# Designing a nanobody against a CdiI immunity protein

The target is a CdiI immunity protein domain-containing protein from Pseudomonas chlororaphis.

Target sequence: MRLVFSWNYLFSMYSPECRVEGAGSFAEQLICNVLTDDGGVSRETTLEWIREGIARTERVRAGMLESSDWYRECWGADIRADGVRVCSLLDESYCAVVALESFLQLLVEWMAFLERYAFEEVRPVIAD

Starting nanobody, numbered sequentially along the chain: QVQLAESGGGLVQPGGSLRLSCSASGGYILIKIMGWYRQAPGKQRELVASIYMSRRGPTNYADSVKGRFTISRDNVEKRVYLEMNNLKPEDTAVYYCNALLNGEQYWGQGTQVTVSS

The predicted pose of the binder on its target:
Amino acid sequence: MRLVFSWNYLFSMYSPECRVEGAGSFAEQLICNVLTDDGGVSRETTLEWIREGIARTERVRAGMLESSDWYRECWGADIRADGVRVCSLLDESYCAVVALESFLQLLVEWMAFLERYAFEEVRPVIAD
Amino acid sequence: QVQLAESGGGLVQPGGSLRLSCSASGGYILIKIMGWYRQAPGKQRELVASIYMSRRGPTNYADSVKGRFTISRDNVEKRVYLEMNNLKPEDTAVYYCNALLNGEQYWGQGTQVTVSS
């Protein structure tokens, strides 16, 4: 994946953003929407919910749960060991499947990006 | 690609009201934030109002329009509105719809609002 994380000054505030460089896939675009879907709440509140998403994904990976879900404001994930289905909650035609390990790594990298609160661009390296 | 189209501008007397509308096609579901900027002749473009496209939909307003302007959205019609009340001559400007999608801003062509007696 060719994702770029950055802090943009928009609408009188710094906003954490995700974009796809080059010829991206539909799945990469939807991943950016899931990662950035904080609904305008504080960074602290966002971090707490990202940590919960990580914990749910880890429980499924470990076989402690057969499946789990993790819903943001407009986007959600159905988490299974054989794949994570990311979808718009408003329009099911906006859906894609990603590997569980890739989804987990992206949440961890996004959380680290938010925690750092530094304005340099970050290019997470994810196998996929 | 998302395309934005504004409507509802026009000539109005001081104290009057207008409602601007912005339709979004080709990517509404992917939009994170929509808003309105305005630009008067010889001035820089300034933020007027913005709304997160999330269910909670937090809003932000320029100080100069607080209490007079209201931003809202309609997910069924895929539109964002700016209700402008108690209009003043200093509100005269071209108003631009703006959307943030995939980390990038998209702009409409603008609609003229003129407040004059």

Every structure and outcome here comes from computational prediction of the binding interface, not from measurement.

## Around target Phe11 and Trp75

Q: Might a binder with Ile33 to Val and Ser50 to Asp be expected to bind more poorly?

A: Yes, much poorer binding is expected. Both positions lie against target Phe11. The shorter Val33 in CDR1 hardly reaches the ring, while Asp50 in CDR2 sets a charge beside it, probably a poor match for a nonpolar surface. Binder Tyr37 also loses Phe11, and binder Tyr52 leaves target Gly39 and Gly40.

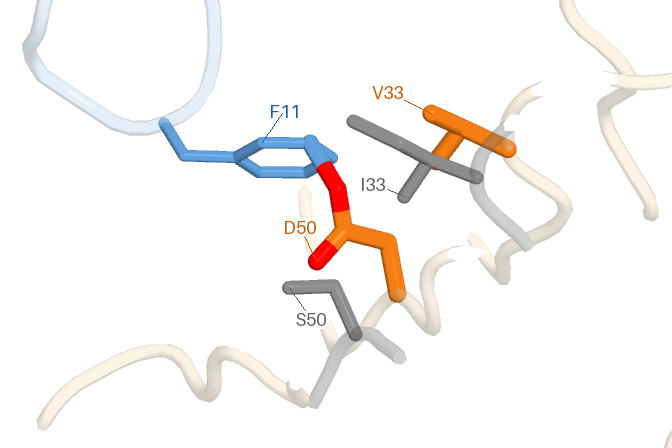
Ser50 to Asp and Ile33 to Val beside target Phe11, with old side chains gray, new ones orange and target residues blue. Dashes in these pictures mark polar contacts in a single prediction; the text counts only contacts that most of the models share.

Q: If the binder carried Leu30 to Phe and Tyr52 to Phe, would its predicted binding get stronger?

A: No, it is predicted to weaken. Phe30 in CDR1 still rests on target Trp75 and Tyr94, but its backbone loses the hydrogen bond to target Asn33. Phe52 in CDR2 keeps the target glycines and adds target Met13. Binder Arg56 also loses its salt bridge to target Glu73, so missing polar contacts may explain the decline.

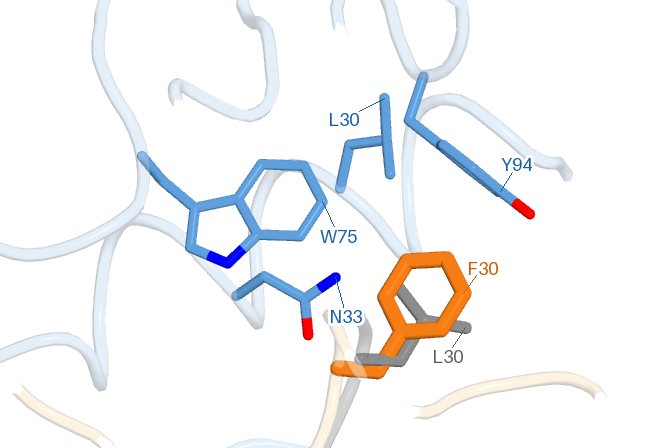
Leu30 to Phe with target Leu30, Asn33, Trp75 and Tyr94.

## Near target Glu73 and Asn8

Q: With Arg56 to Phe and Gly103 to Lys, does the modelled binder become less sticky?

A: Yes, it is predicted to be far less sticky. Originally, Arg56 in CDR2 pairs with target Glu73, and the backbone of Gly103 in CDR3 hydrogen-bonds to target Asn8. The variant cannot be placed reliably on the target, so its new contacts are unknown.

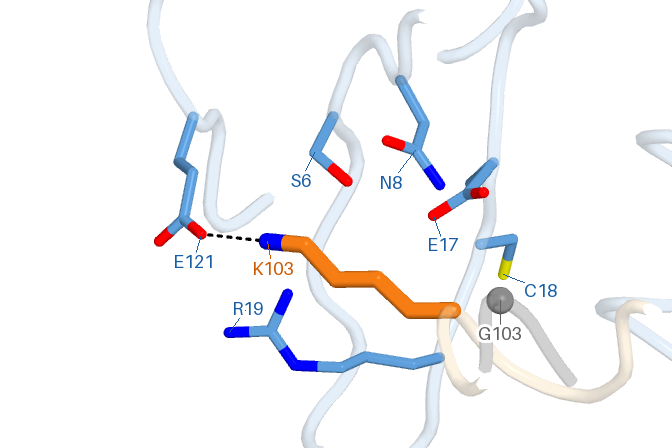
Gly103 to Lys with target Asn8, Glu17, Cys18 and Arg19.

Q: Would Arg55 to Leu with Gly103 to Lys help or hurt the interaction?

A: It is predicted to hurt badly. This variant replaces the CDR2 arginine that hydrogen-bonds to the backbone of target Glu73, and again its placement is uncertain. The shared lysine is a suspect, perhaps because position 103 has little room, but it is never tested alone.

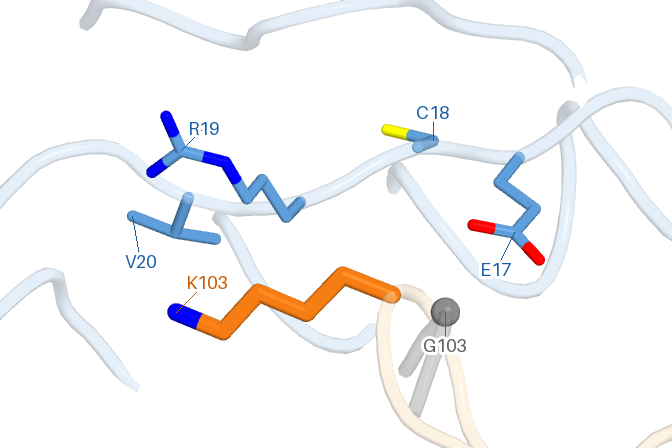
Gly103 to Lys with target Glu17, Cys18, Arg19 and Val20.

## Around target Tyr94 and the Asn33 helix

Q: In your view, do Ile29 to Val and Asn102 to Thr make the modelled binder stick better?

A: No, predicted binding gets worse. The smaller Val29 in CDR1 keeps target Trp75, Asp91 and Tyr94 but loses Leu90. In CDR3, Asn102 only grazes the target, whereas Thr102 settles against target Cys32 and Asn33. Elsewhere, binder Lys32 loses its hydrogen bond to target Ser15.

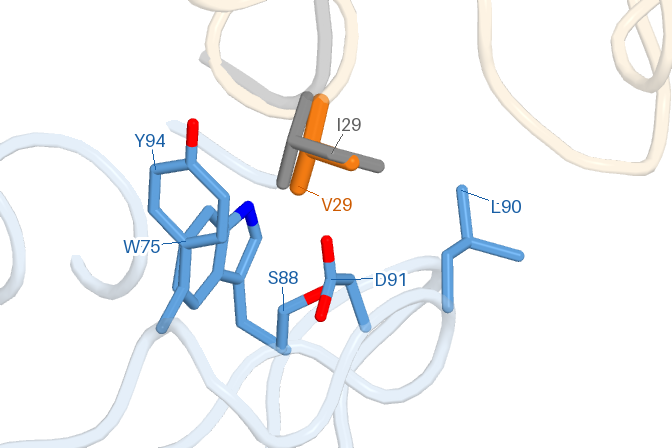
Ile29 to Val with target Trp75, Leu90, Asp91 and Tyr94.

Q: Might the variant with Leu30 to Phe and Tyr52 to Thr be expected to bind more poorly?

A: Yes, far poorer binding is expected. Phe30 keeps the backbone bond to target Asn33 this time, but Thr52 only brushes target Gly39. Glycines leave the backbone exposed, and a broad ring can probably cover it better than a short, branched side chain can.

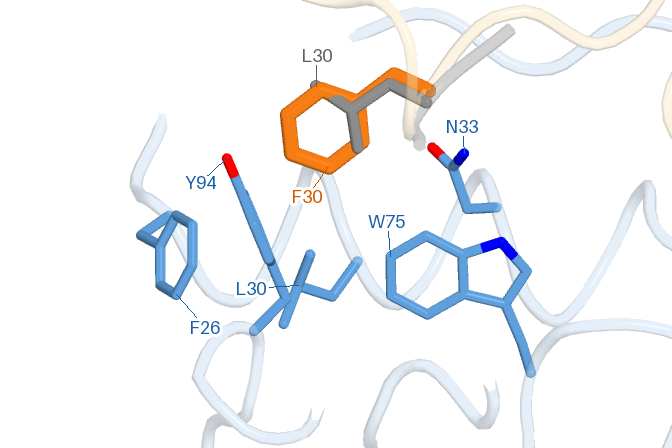
Leu30 to Phe with target Phe26, Leu30, Asn33, Trp75 and Tyr94.

Q: If the binder carried Leu30 to Trp and Pro58 to Ile, would its predicted binding get stronger?

A: No, it is predicted to stay about the same. Trp30 spreads onto target Phe26, Gln29 and Leu30 but gives up the backbone bond to target Asn33. In CDR2, Ile58 meets target Gly40, where proline only skims Gly39. Broader contact brings no clear benefit, and the starting design stays.

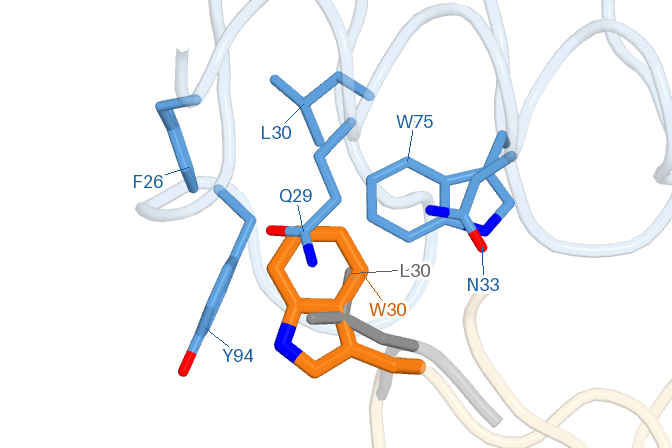
Leu30 to Trp with target Phe26, Gln29, Leu30, Asn33, Trp75 and Tyr94.

Q: Would Ile29 to Val with Asn102 to Gln help or hurt?

A: It is predicted to help, and both swaps carry forward into the best design so far. Val29 again loses target Leu90, but Gln102 hydrogen-bonds to target Asn33 and the backbone of target Gln29. The earlier Val29 variant differs only in having Thr102, so glutamine accounts for the gap between them. Its longer side chain probably brings the amide within reach of the helix.

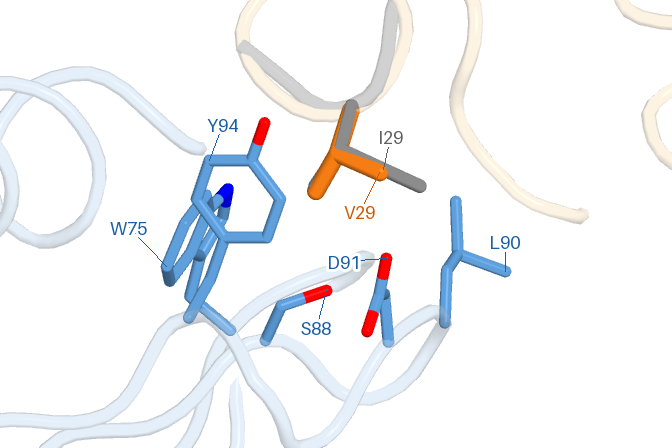
Ile29 to Val with target Trp75, Leu90, Asp91 and Tyr94.

Q: With Tyr52 to Lys and Gln102 to Leu, does the modelled binder become less sticky?

A: Yes, it is predicted to be much less sticky than the best design so far. Leu102 still touches target Gln29 but cannot make the amide's hydrogen bonds. Lys52 makes only glancing contact where the ring covered the target glycines. Binder Lys32 also trades its salt bridge with target Glu17 for bonds to target Asn33 and Thr36.

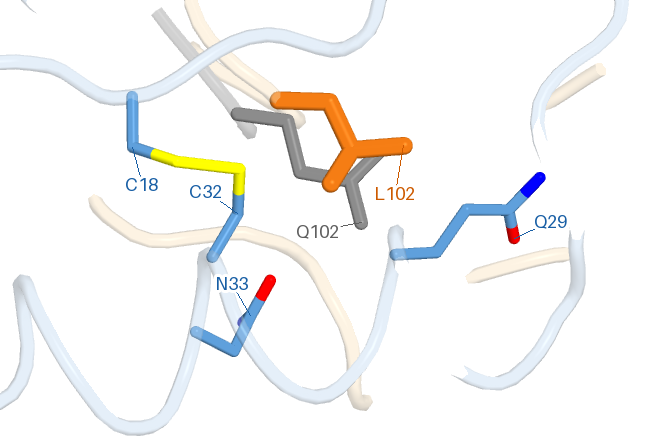
Gln102 to Leu with target Cys18, Gln29, Cys32 and Asn33.

## Target Gly40, Phe11 and the neighboring strands

Q: What do you think: do Pro58 to Ile and Asn98 to Ile make the modelled binder stick better?

A: Yes, predicted binding improves, and both swaps are kept. Ile58 again reaches target Gly40. In CDR3, Asn98 has only faint contact with target Phe11 in the best design so far, whereas Ile98 sits against it, plausibly a better nonpolar partner. Binder Lys32 gains a salt bridge to target Asp38, though binder Leu100 leaves target Leu10 and Phe11. Neither swap can take sole credit.

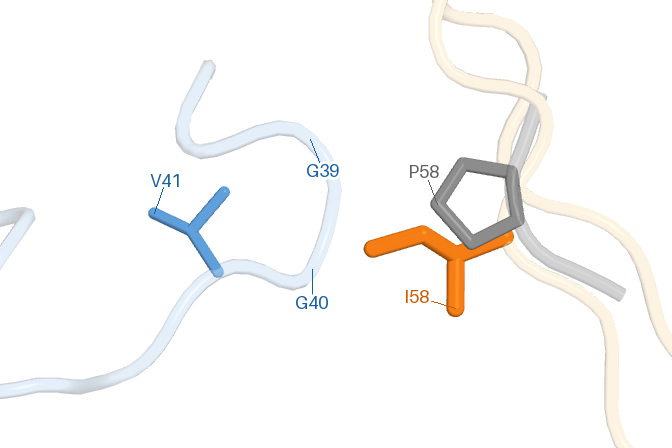
Pro58 to Ile with target Gly39, Gly40 and Val41.

Q: Might the variant with Ile33 to Ala and Gly103 to Leu be expected to bind more poorly?

A: Yes, much poorer binding is expected. Ala33 still meets target Phe11, and Leu103 presses on target Glu17 and Arg19, which glycine only grazes. The whole binder shifts, losing CDR1 contacts with target Trp75, Asn33 and Ser15. This fits crowding at position 103, though shrinking Ile33 may contribute.

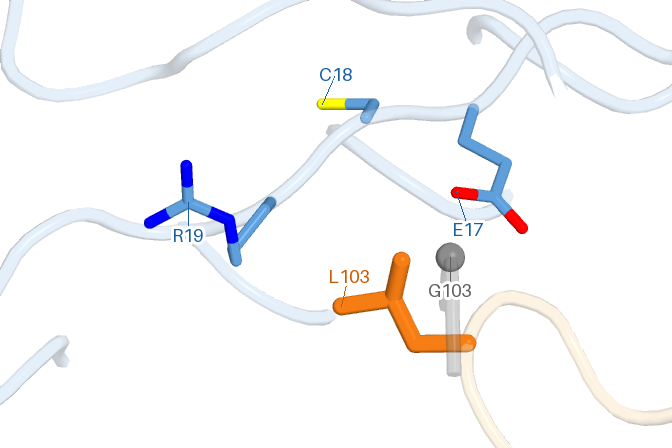
Gly103 to Leu with target Glu17, Cys18 and Arg19.

Q: If the binder carried Gly27 to Asn and Tyr52 to Arg, would its predicted binding get stronger?

A: No, it is predicted to weaken. Asn27 in CDR1 turns a faint contact with target Tyr94 into a hydrogen bond. However, Tyr52 covers target Met13, Gly39 and Gly40, and arginine keeps only Gly40. Binder Lys32 also loses its bonds to target Ser15, Thr36 and Asp38. These losses appear to outweigh the gain.

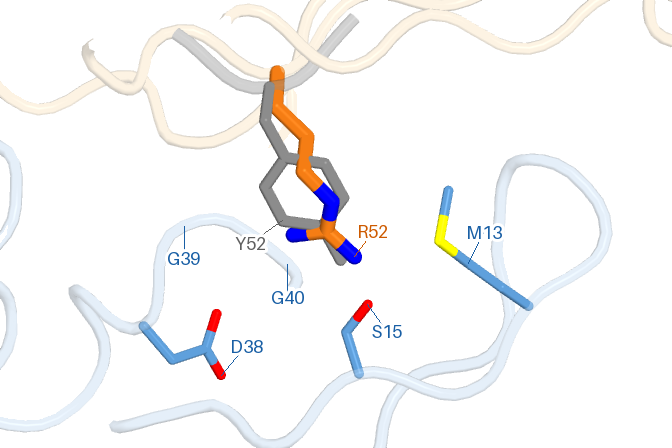
Tyr52 to Arg with target Met13, Ser15, Asp38, Gly39 and Gly40.

## The rim of the interface

Q: With Tyr28 to Phe and Glu104 to Val, does the modelled binder become less sticky?

A: No, it is predicted to be about equally sticky, and the swaps are not kept. Neither ring at position 28 in CDR1 makes lasting contact, and Val104 in CDR3 loses only a light touch on target Arg19. Both positions probably lie too far out to matter much.

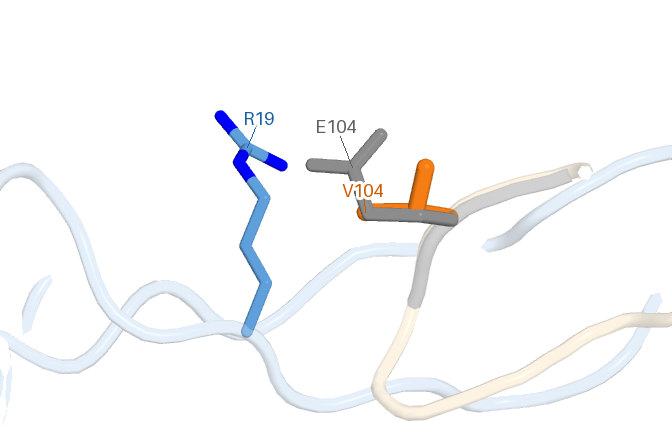
Glu104 to Val with target Arg19.

## Along target Glu73 to Trp75

Q: Would Arg56 to Lys with Ile58 to Ser help or hurt?

A: It is predicted to hurt. Arg56 lies against target Val41 and forms a salt bridge with target Glu73, while lysine scarcely reaches Glu73, suggesting that charge alone is not enough. The small Ser58 also gives up the contact with target Gly40.

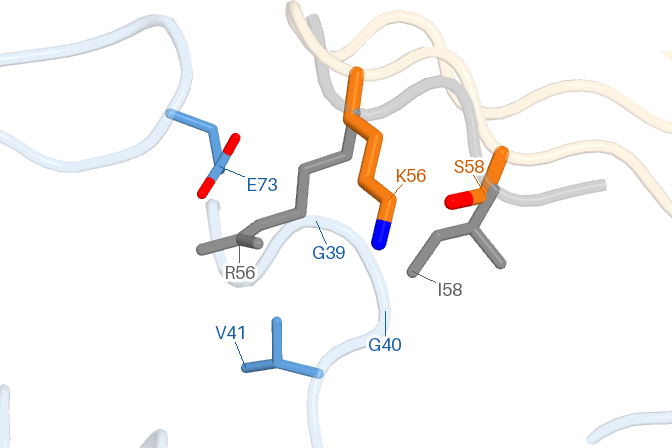
Arg56 to Lys and Ile58 to Ser with target Gly39, Gly40, Val41 and Glu73.

Q: In your view, do Ser54 to Met and Leu100 to Thr make the modelled binder stick better?

A: No, predicted binding gets far worse. Met54 in CDR2 exchanges target Glu73 for Asp37, Gly39 and Cys74. Thr100 in CDR3 leaves target Glu17 and only brushes Leu10 and Phe11. Binder Lys32 again loses its bonds to target Ser15, Thr36 and Asp38, so some harm may be indirect.

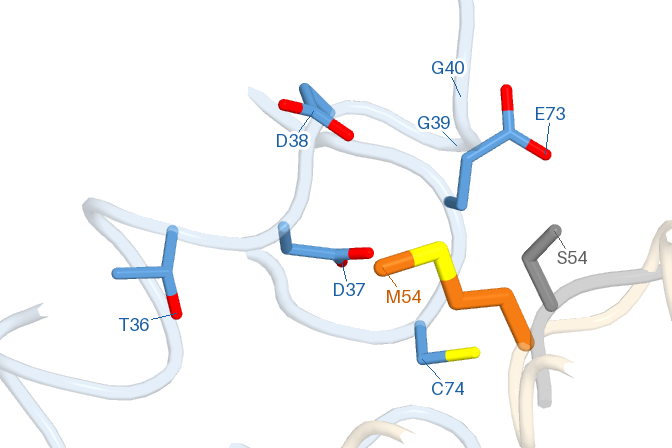
Ser54 to Met with target Asp37, Gly39, Glu73 and Cys74.

Q: Might the variant with Leu30 to Phe and Ile98 to Asn be expected to bind more poorly?

A: Yes, far poorer binding is expected. Phe30 keeps leucine's contacts, but Asn98 nearly loses target Phe11, which fits a preference for a nonpolar partner there. Contacts with target Asp91, Leu10 and Met13 also vanish elsewhere, and either swap could be responsible.

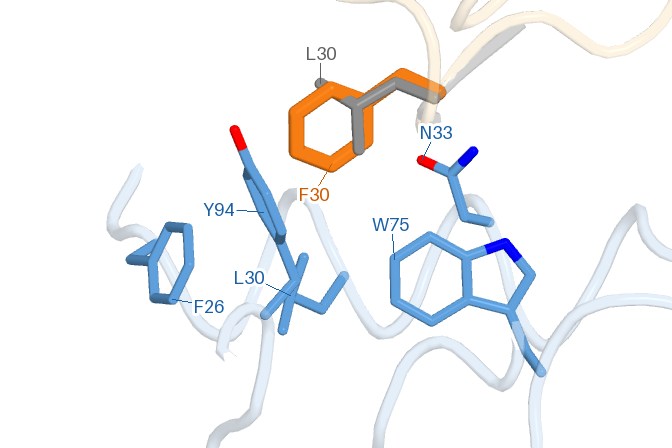
Leu30 to Phe with target Phe26, Leu30, Asn33, Trp75 and Tyr94.

## The whole interface

The best design overall carries Ile29 to Val, Pro58 to Ile, Asn98 to Ile and Asn102 to Gln. It is predicted to bind far better than the start, with a confidently modelled interface.

Final sequence: QVQLAESGGGLVQPGGSLRLSCSASGGYVLIKIMGWYRQAPGKQRELVASIYMSRRGITNYADSVKGRFTISRDNVEKRVYLEMNNLKPEDTAVYYCIALLQGEQYWGQGTQVTVSS

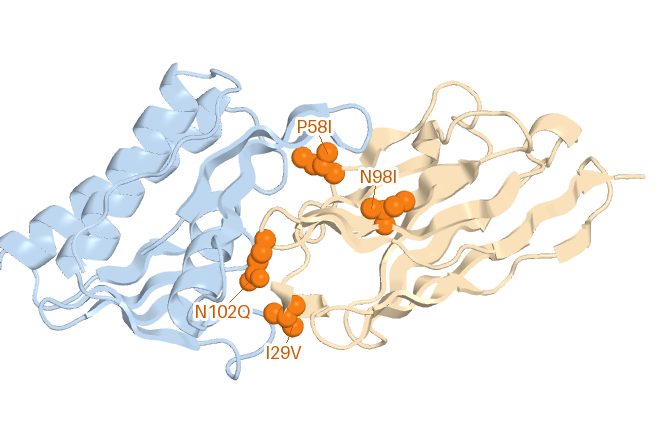
The final complex, with the target pale blue, the binder pale orange and side chains that differ from the start as orange spheres.

The predictions favor a largely nonpolar enclosure for target Phe11, built from binder Ile33, Tyr37, Leu47, Ser50 and Ile98. They also favor binder Val29 and Leu30 against target Trp75 and Tyr94, and the ring of binder Tyr52 together with Ile58 over the target's glycine loop.

Among polar contacts, they favor side chains with reach. Binder Gln102 bonds to the target helix, binder Arg56 pairs with target Glu73, and binder Lys32 links target Ser15, Glu17, Thr36 and Asp38.

Because the swaps come in pairs, the warnings are inferences. The predictions argue against shrinking binder Ile33, putting a charge at 50, or replacing Tyr52 or Arg56. They also disfavor Phe at 30, Thr or Leu at 102, Met54 combined with Thr100, and a large side chain in place of Gly103.